The target is a bacterial protein containing a DUF4242 domain, and the sequence here may cover just that domain. The binder, a nanobody, is modelled on a site made of helical surface, neighbouring strands and loops, with a mix of aromatic, aliphatic and charged side chains.

Target sequence: MTQRIKLIWDFRGPDAKEIAEHHAIHLQEFAIREKLSRNEIDCEFGNDSHWMACMTVSEEEMIKVRDALRPHRGVMA

Starting nanobody: QVQLVESGGGLVQPGGSLRLSCAASGSDSEIYPMGWYRQAPGEQRESVASMFFSGFPYYADSVKGRFTISRDNAKNTVALQMNSLKPEDTAVYYCHALDRGSDGIESYWGQGTQVTVSS

Predicted complex (target, then binder):
Amino acid sequence: MTQRIKLIWDFRGPDAKEIAEHHAIHLQEFAIREKLSRNEIDCEFGNDSHWMACMTVSEEEMIKVRDALRPHRGVMA
Amino acid sequence: QVQLVESGGGLVQPGGSLRLSCAASGSDSEIYPMGWYRQAPGEQRESVASMFFSGFPYYADSVKGRFTISRDNAKNTVALQMNSLKPEDTAVYYCHALDRGSDGIESYWGQGTQVTVSS
């Protein structure tokens, strides 16, 4: 069974949305530079002071992203 | 708590260069991006450049090839070498860092340093 893992960066505070959106851009640049092809990147709303940047990756690519970019948490996608 | 101290701003003619520096204190000194944002009057704040501890830089399209970011992880400092400056680079430049808290990543900002590129 092929697993995909959603890696999550939790951003908190009054500028959380702005920072999460910029982090998503960093994730896209990393994926391009590292030639990752099996990923999805998005931002998710939590509440007024909590936004998430998310990168859903294959199991094959997960370790590279995790070790380089150090997400806060990961969940099964 | 993380404190960020910027230096190196100023007035420069078009085509000139400036080097910004930012030192972080109170950080755990691991692996959070440090970088630079800027805001011109009446504009939204925009990311200029940032560096992950892995050495991977990000640059806004408007500064690629002209600006170079570097980081000294041992000293928790980040620098921005700004070459070939243009009037549209005029802005307050803010150092920015992310630090991991117990329930998420927190954002920290410097006070800002003015960069003015005048014709």

All structures and outcomes here come from computation, not from binding measurements. Numbering runs sequentially along each chain, with no antibody scheme. Substitutions are always in the nanobody, and each mutant is compared with the parent sequence, meaning the best design so far.

The first mutant is F53W, in CDR2. Predicted binding is essentially unchanged. Phenylalanine lies against target R70 and tryptophan does the same, so the larger ring seems to add little. Elsewhere a few contacts come and go, and the parent sequence stays.

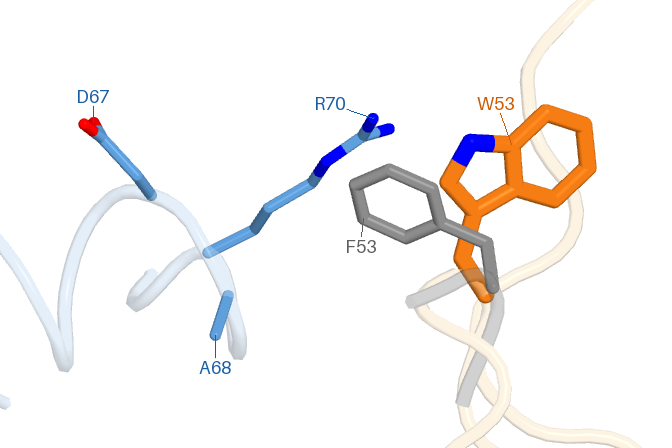
F53W near target A68 and R70, with the old side chain gray, the new one orange and target residues blue. Here and below, any dashes link polar atoms that lie close in one sampled model; only those that persist from model to model count as bonds in the text.

Next come L98I and I105M, both in CDR3. Predicted binding is greatly improved. Binder I105 rests on target W9 and F11 while its backbone hydrogen bonds to target D10 and R12. Methionine keeps all of that and also reaches target H72, which gains a hydrogen bond from the backbone of binder G101. Position 98, meanwhile, loses its contact with target F11. A longer, flexible side chain plausibly fits this aromatic patch better, though the two substitutions are not separated here. Both enter the parent sequence.

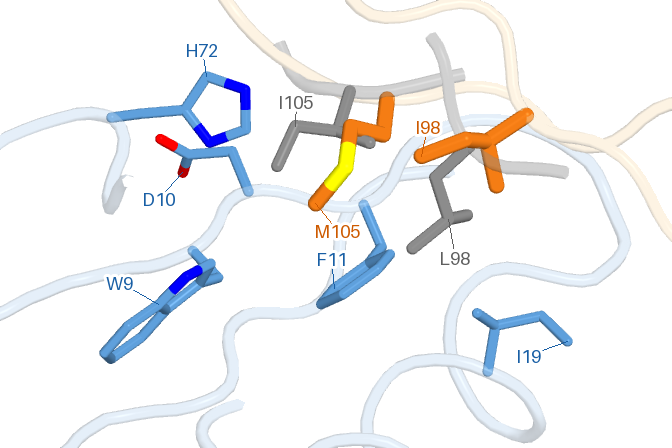
I105M and L98I with target W9, F11, I19 and H72.

With F53M and Y58D in CDR2, predicted binding is sharply reduced, and the model cannot place the nanobody reliably. In the parent sequence, F53 contacts target R70, and Y58 spreads over target H22, I25, H26 and E29. Aspartate would remove that broad ring and bring a negative charge near E29. That is a plausible problem, but there are no trustworthy new contacts to check it against. The pair is dropped.

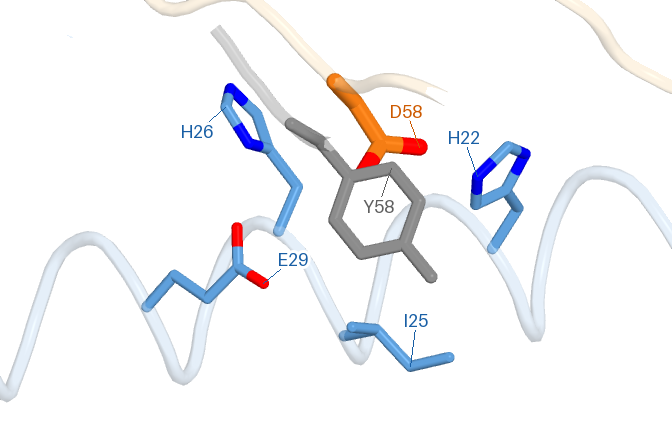
Y58D beside target H22, I25, H26 and E29.

Combining Y58V with D103P in CDR3 also leaves predicted binding greatly reduced, again without a dependable docked structure. Valine may be too short to cover the helix as tyrosine does. Proline restricts the backbone and has no amide hydrogen, which could disturb the backbone hydrogen bond from binder D103 to target R12. Either might be responsible, and neither is kept.

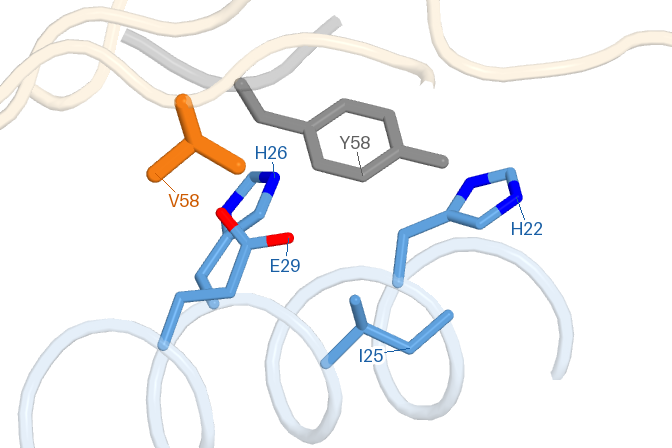
Y58V beside target H22, I25, H26 and E29.

The next mutant pairs P33E in CDR1 with F56Y in CDR2, and predicted binding is improved. Proline has no steady partner, whereas glutamate hydrogen bonds to target H26, a natural match for a carboxylate. At 56, phenylalanine touches target R33, and tyrosine touches both R33 and F30. Nearby, binder Y32 picks up a hydrogen bond to target W9 and a contact with H23, and binder E30 forms a salt bridge with target R70. The gain may come partly from a better seated CDR1. Both substitutions are carried forward.

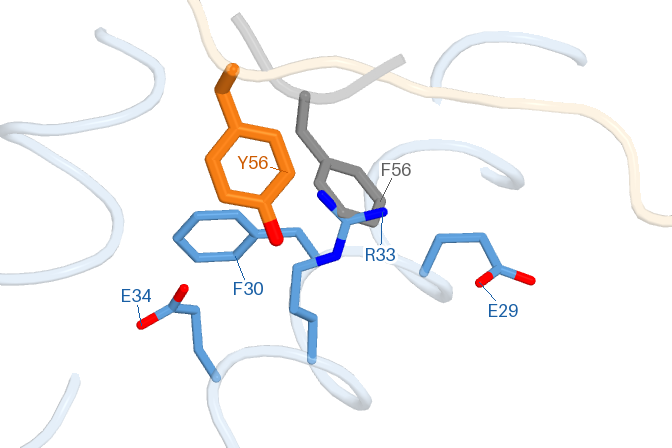
F56Y with target E29, F30, R33 and E34.

On this new parent sequence, F53W makes no real difference to predicted binding. Tryptophan retains the contact with target R70 and extends to L69, but the extra surface brings no evident benefit. Phenylalanine stays.

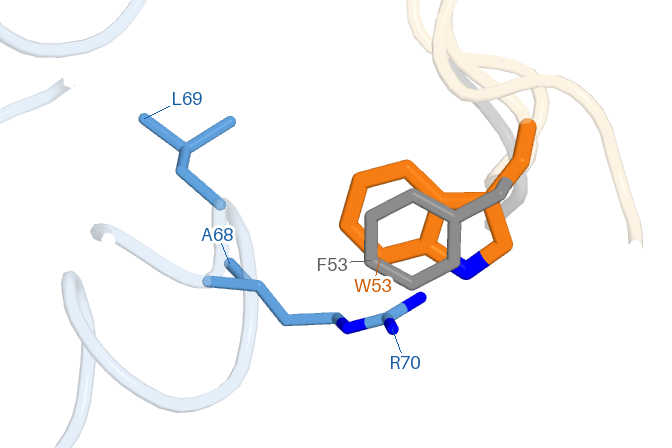
F53W with target A68, L69 and R70.

Y58M together with E106D in CDR3 gives reduced predicted binding. Methionine still meets target H26 and E29 but not I25, and binder M105 loses target W9. Position 106 only grazes target R12 with either acid. A flexible chain may be a poor replacement for a flat ring at 58, although E106D cannot be ruled out. Both are discarded.

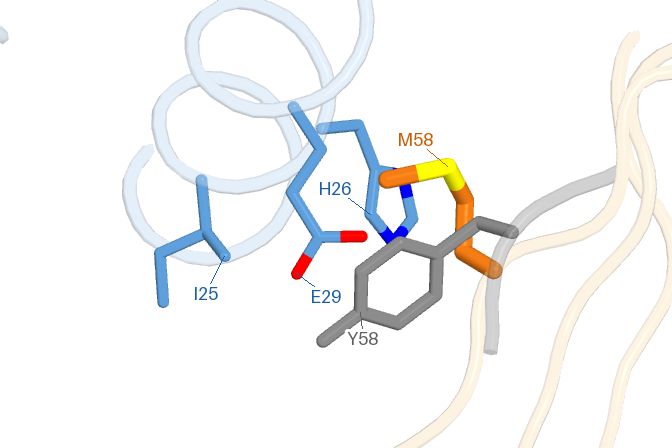
Y58M with target I25, H26 and E29.

For the single substitution Y32F in CDR1, predicted binding is reduced. Tyrosine hydrogen bonds to target W9 and to the backbone of L69, with its ring against H23 and L69. Phenylalanine touches all three residues but makes neither hydrogen bond, and binder F53 also comes away from target R70. Since only a hydroxyl is removed, that group probably helps anchor the loop. Y32 stays.

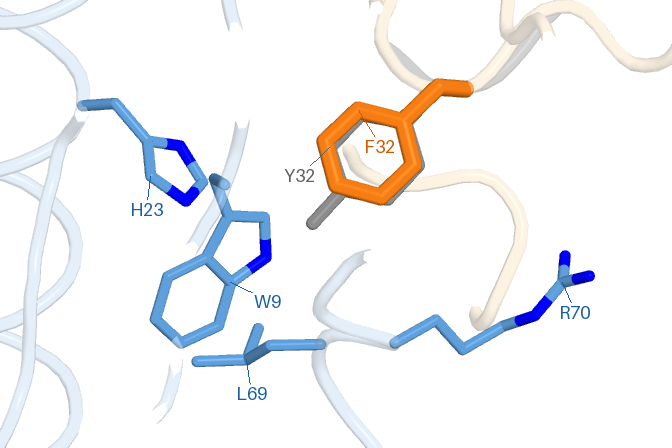
Y32F among target W9, H23, L69 and R70.

Predicted binding for Y56F with M105Y is about level with the parent sequence. Either ring at 56 contacts target F30 and R33. Tyrosine at 105 preserves methionine's contacts with target W9, F11 and H72 and its backbone pairing, and adds a hydrogen bond to the backbone of target R70. Binder R100, however, loses its hold on target R70 and P71, so gains and losses may cancel. The patch appears to have room for an aromatic, but the parent sequence is retained.

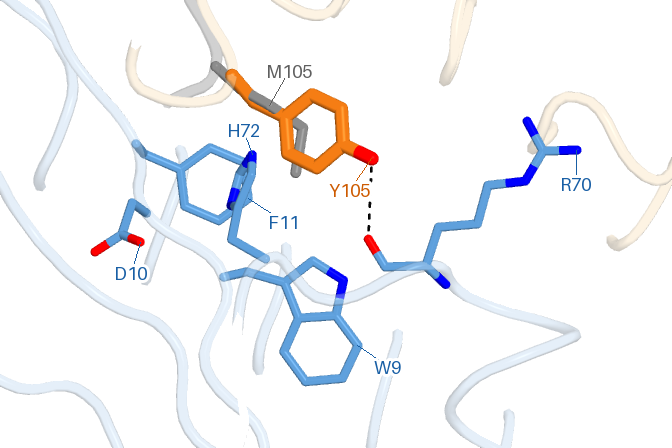
M105Y with target W9, F11, R70 and H72.

When R100Y and M105I are made together in CDR3, predicted binding is reduced by a wide margin. Arginine hydrogen bonds to the backbone of target R70 and P71, while tyrosine merely leans on H72. Isoleucine at 105 keeps only target F11, losing W9, H72 and the backbone pairing with D10 and R12. Isoleucine does make that pairing in the starting nanobody, so the damage probably reflects R100Y or the combination. Neither is adopted.

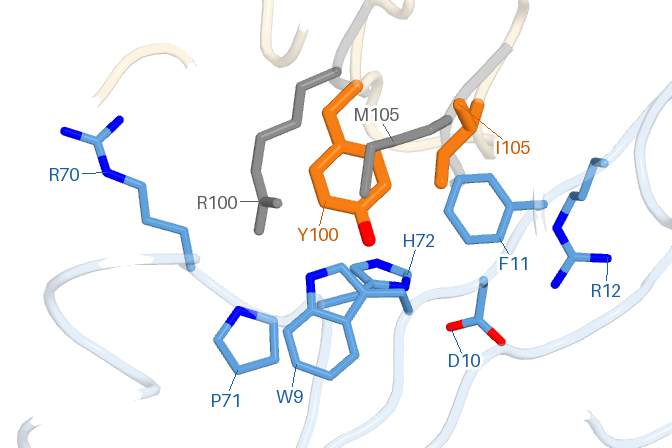
M105I and R100Y with target W9, F11, R70, P71 and H72.

Y58F on its own yields improved predicted binding. Phenylalanine stays against target H26 and E29 and gives up I25. Elsewhere binder E106 settles against target R12, while framework residues Y37 and W109 lose contacts with target H22 and I19. These shifts do not clearly explain the gain. Taken with the aspartate, valine and methionine mutants, the result suggests that the ring matters here, while the hydroxyl and the I25 contact are dispensable. F58 joins the parent sequence.

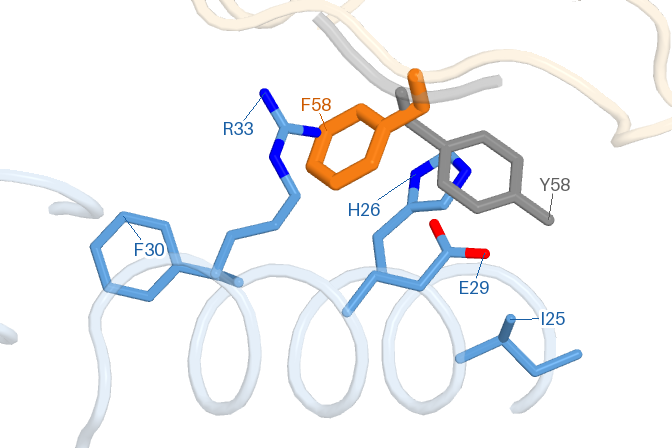
Y58F with target I25, H26, E29, F30 and R33.

Y32V arrives with S107T in CDR3, and predicted binding is strongly reduced. Valine only skims target L69 and R70, losing tyrosine's hydrogen bonds and its contact with target H23. Binder F53 also leaves target L69 and R70. Serine and threonine at 107 both contact target I19, so position 32 is the likelier cause, in line with Y32F. The pair is set aside.

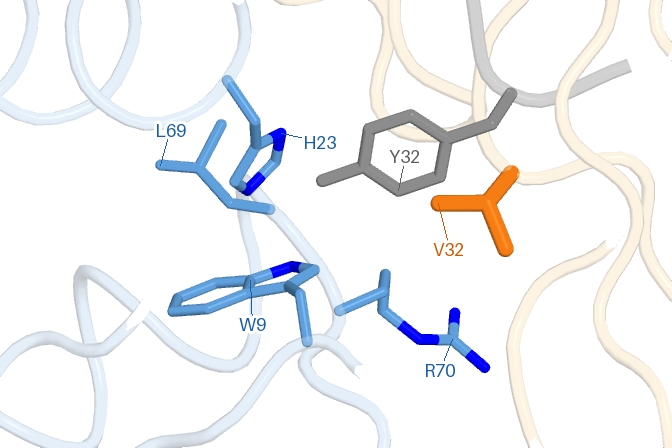
Y32V near target W9, H23, L69 and R70.

Pairing F53W with D99V in CDR3 leaves predicted binding effectively unchanged. Tryptophan adds target A68 to phenylalanine's contacts with L69 and R70. Neither aspartate nor valine at 99 engages the target steadily, which may be why losing the charge is tolerated. The parent sequence stands.

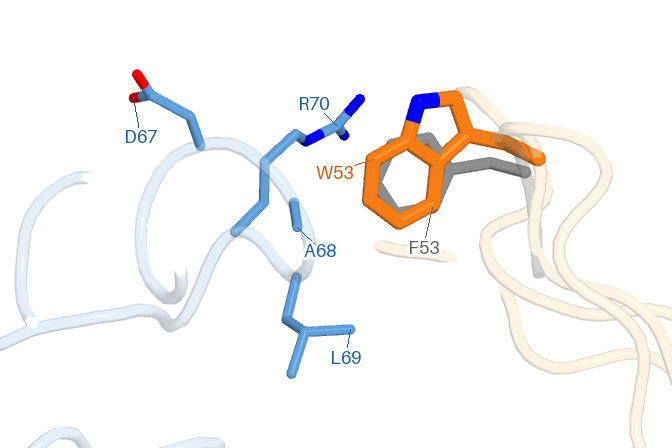
F53W with target D67, A68, L69 and R70.

With F53W alone on this parent sequence, predicted binding again holds steady. Both rings lie against target L69 and R70, suggesting that phenylalanine already supplies what this spot can use, and it is kept.

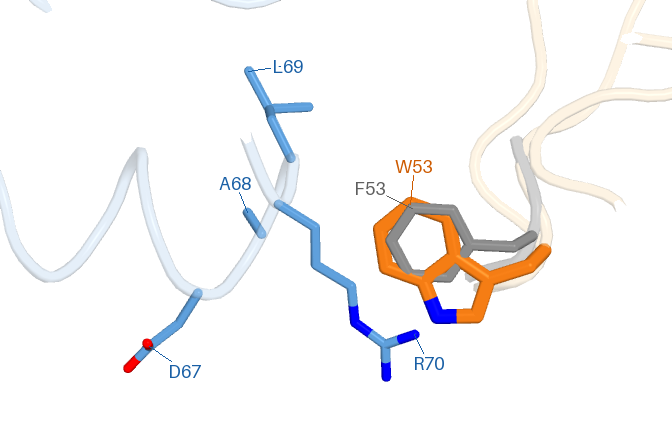
F53W beside target A68, L69 and R70.

F53W plus I98L produces no appreciable change in predicted binding. Position 53 keeps the same partners. Leucine at 98 holds isoleucine's contact with target I19 and adds F11, while binder M105 loses target W9. Neither substitution is retained. Because undoing L98I costs nothing evident here, I105M looks like the main source of their earlier joint gain.

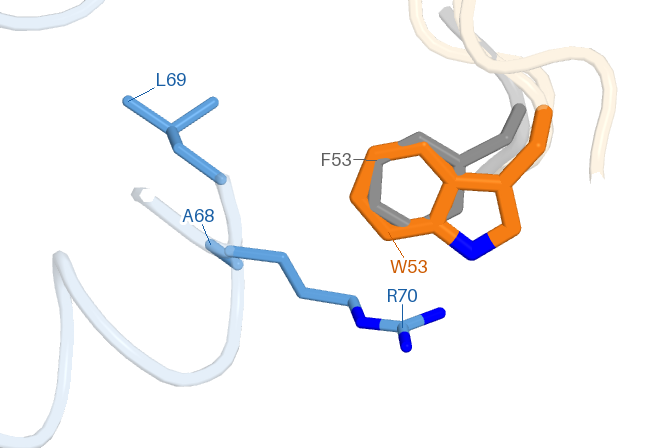
F53W against target A68, L69 and R70.

The CDR2 substitutions F52L and P57A also leave predicted binding about the same. Phenylalanine at 52 contacts target H23, H26 and L69, whereas leucine just brushes L69. Alanine at 57 preserves proline's backbone hydrogen bond to target R33. New contacts from binder S50 to target H26 and from binder Y37 to target H22 may offset the lost ring. The parent sequence stays, though F52 seems less essential than its contacts imply.

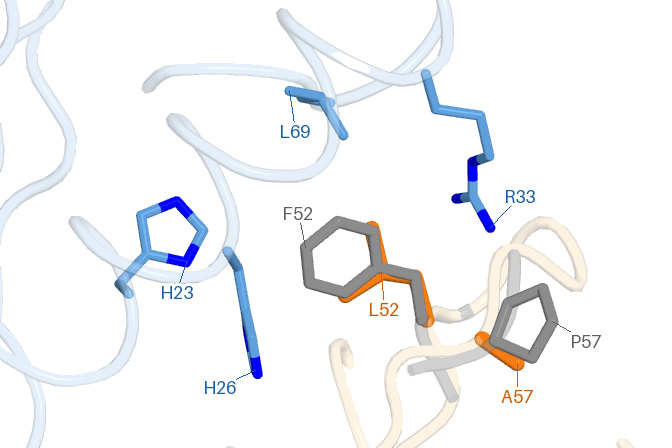
F52L and P57A with target H23, H26, R33 and L69.

For F53W with G101T in CDR3, predicted binding is practically unchanged. Tryptophan again adds target A68. Glycine at 101 has only a fleeting contact with target H72, and threonine makes a backbone hydrogen bond to it. The extra contacts yield no clear advantage, and neither substitution is carried forward.

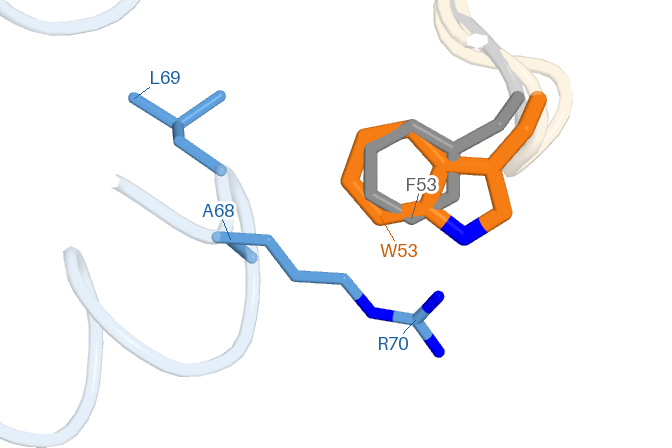
F53W next to target A68, L69 and R70.

D103S has no notable effect on predicted binding. Both residues hydrogen bond to target R12 through their backbone, so aspartate's charge appears unnecessary, even beside an arginine. D103 remains.

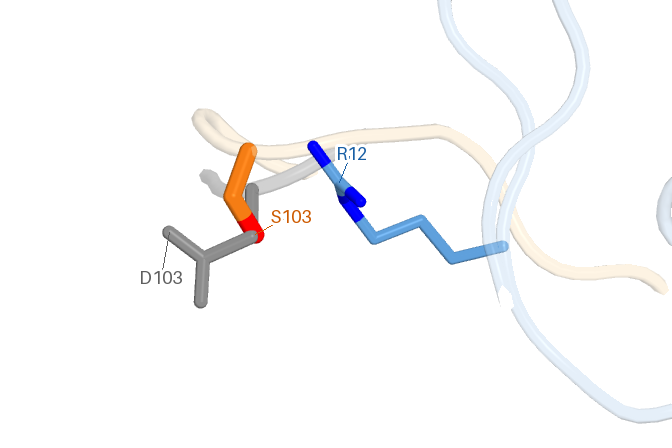
D103S with target R12.

With F53I and Y56R, predicted binding is greatly reduced. Isoleucine loses target L69 and hardly reaches R70. In the parent sequence, Y56 lies against target F30, R33 and E34 and hydrogen bonds to R33 and E34. Arginine keeps only F30 and places its positive charge close to target R33. Repulsion and the loss of two rings could each contribute, and both substitutions are rejected.

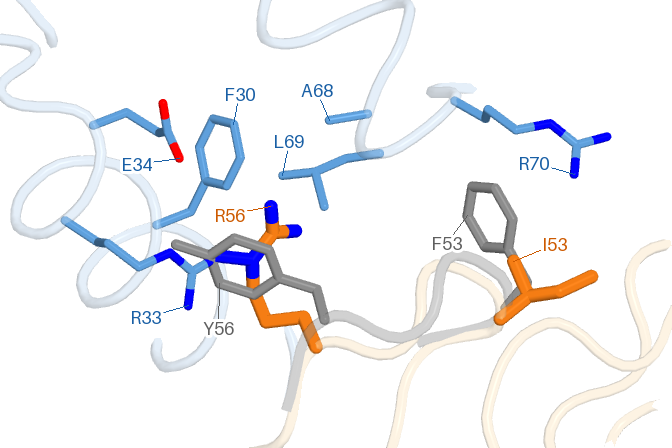
Y56R and F53I with target F30, R33, E34, L69 and R70.

The best design overall carries P33E, F56Y, Y58F, L98I and I105M. Its predicted binding is greatly improved over the starting nanobody, and its interface is modelled with confidence.

Final nanobody: QVQLVESGGGLVQPGGSLRLSCAASGSDSEIYEMGWYRQAPGEQRESVASMFFSGYPFYADSVKGRFTISRDNAKNTVALQMNSLKPEDTAVYYCHAIDRGSDGMESYWGQGTQVTVSS

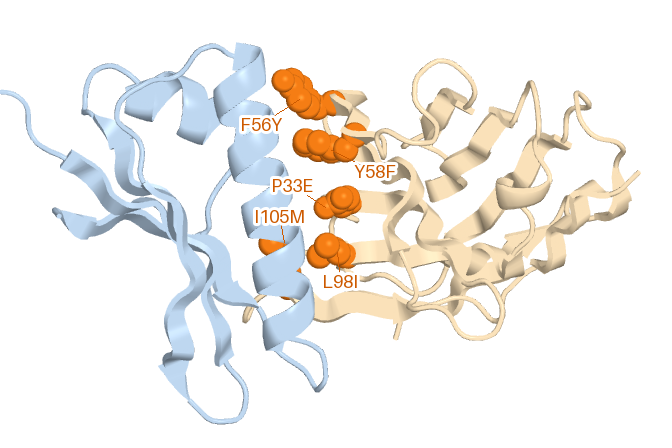
The whole final complex, with the target pale blue, the nanobody pale orange and side chains that differ from the start as orange spheres.

Against this target, the predictions favor tyrosine at binder position 32, whose hydroxyl can link target W9 and the L69 backbone. At 105 they favor a long, largely nonpolar side chain, methionine or tyrosine, that covers target W9, F11 and H72 while the backbone pairs with D10 and R12. Along the target helix, they favor phenylalanine at 58 against H26 and E29, an aromatic at 56 against F30 and R33, and probably glutamate at 33 for the target's H22 and H26. Beside target L69 and R70, phenylalanine and tryptophan serve equally at 53, and arginine is worth keeping at 100. Binder positions 52, 57, 98, 99, 101 and 103 tolerate at least some change.

The clearest thing to avoid is removing the hydroxyl at 32. Mutants with paired substitutions also argue, less directly, against nonaromatic residues at 53 or 58, proline at 103, and like charges facing target E29 or R33.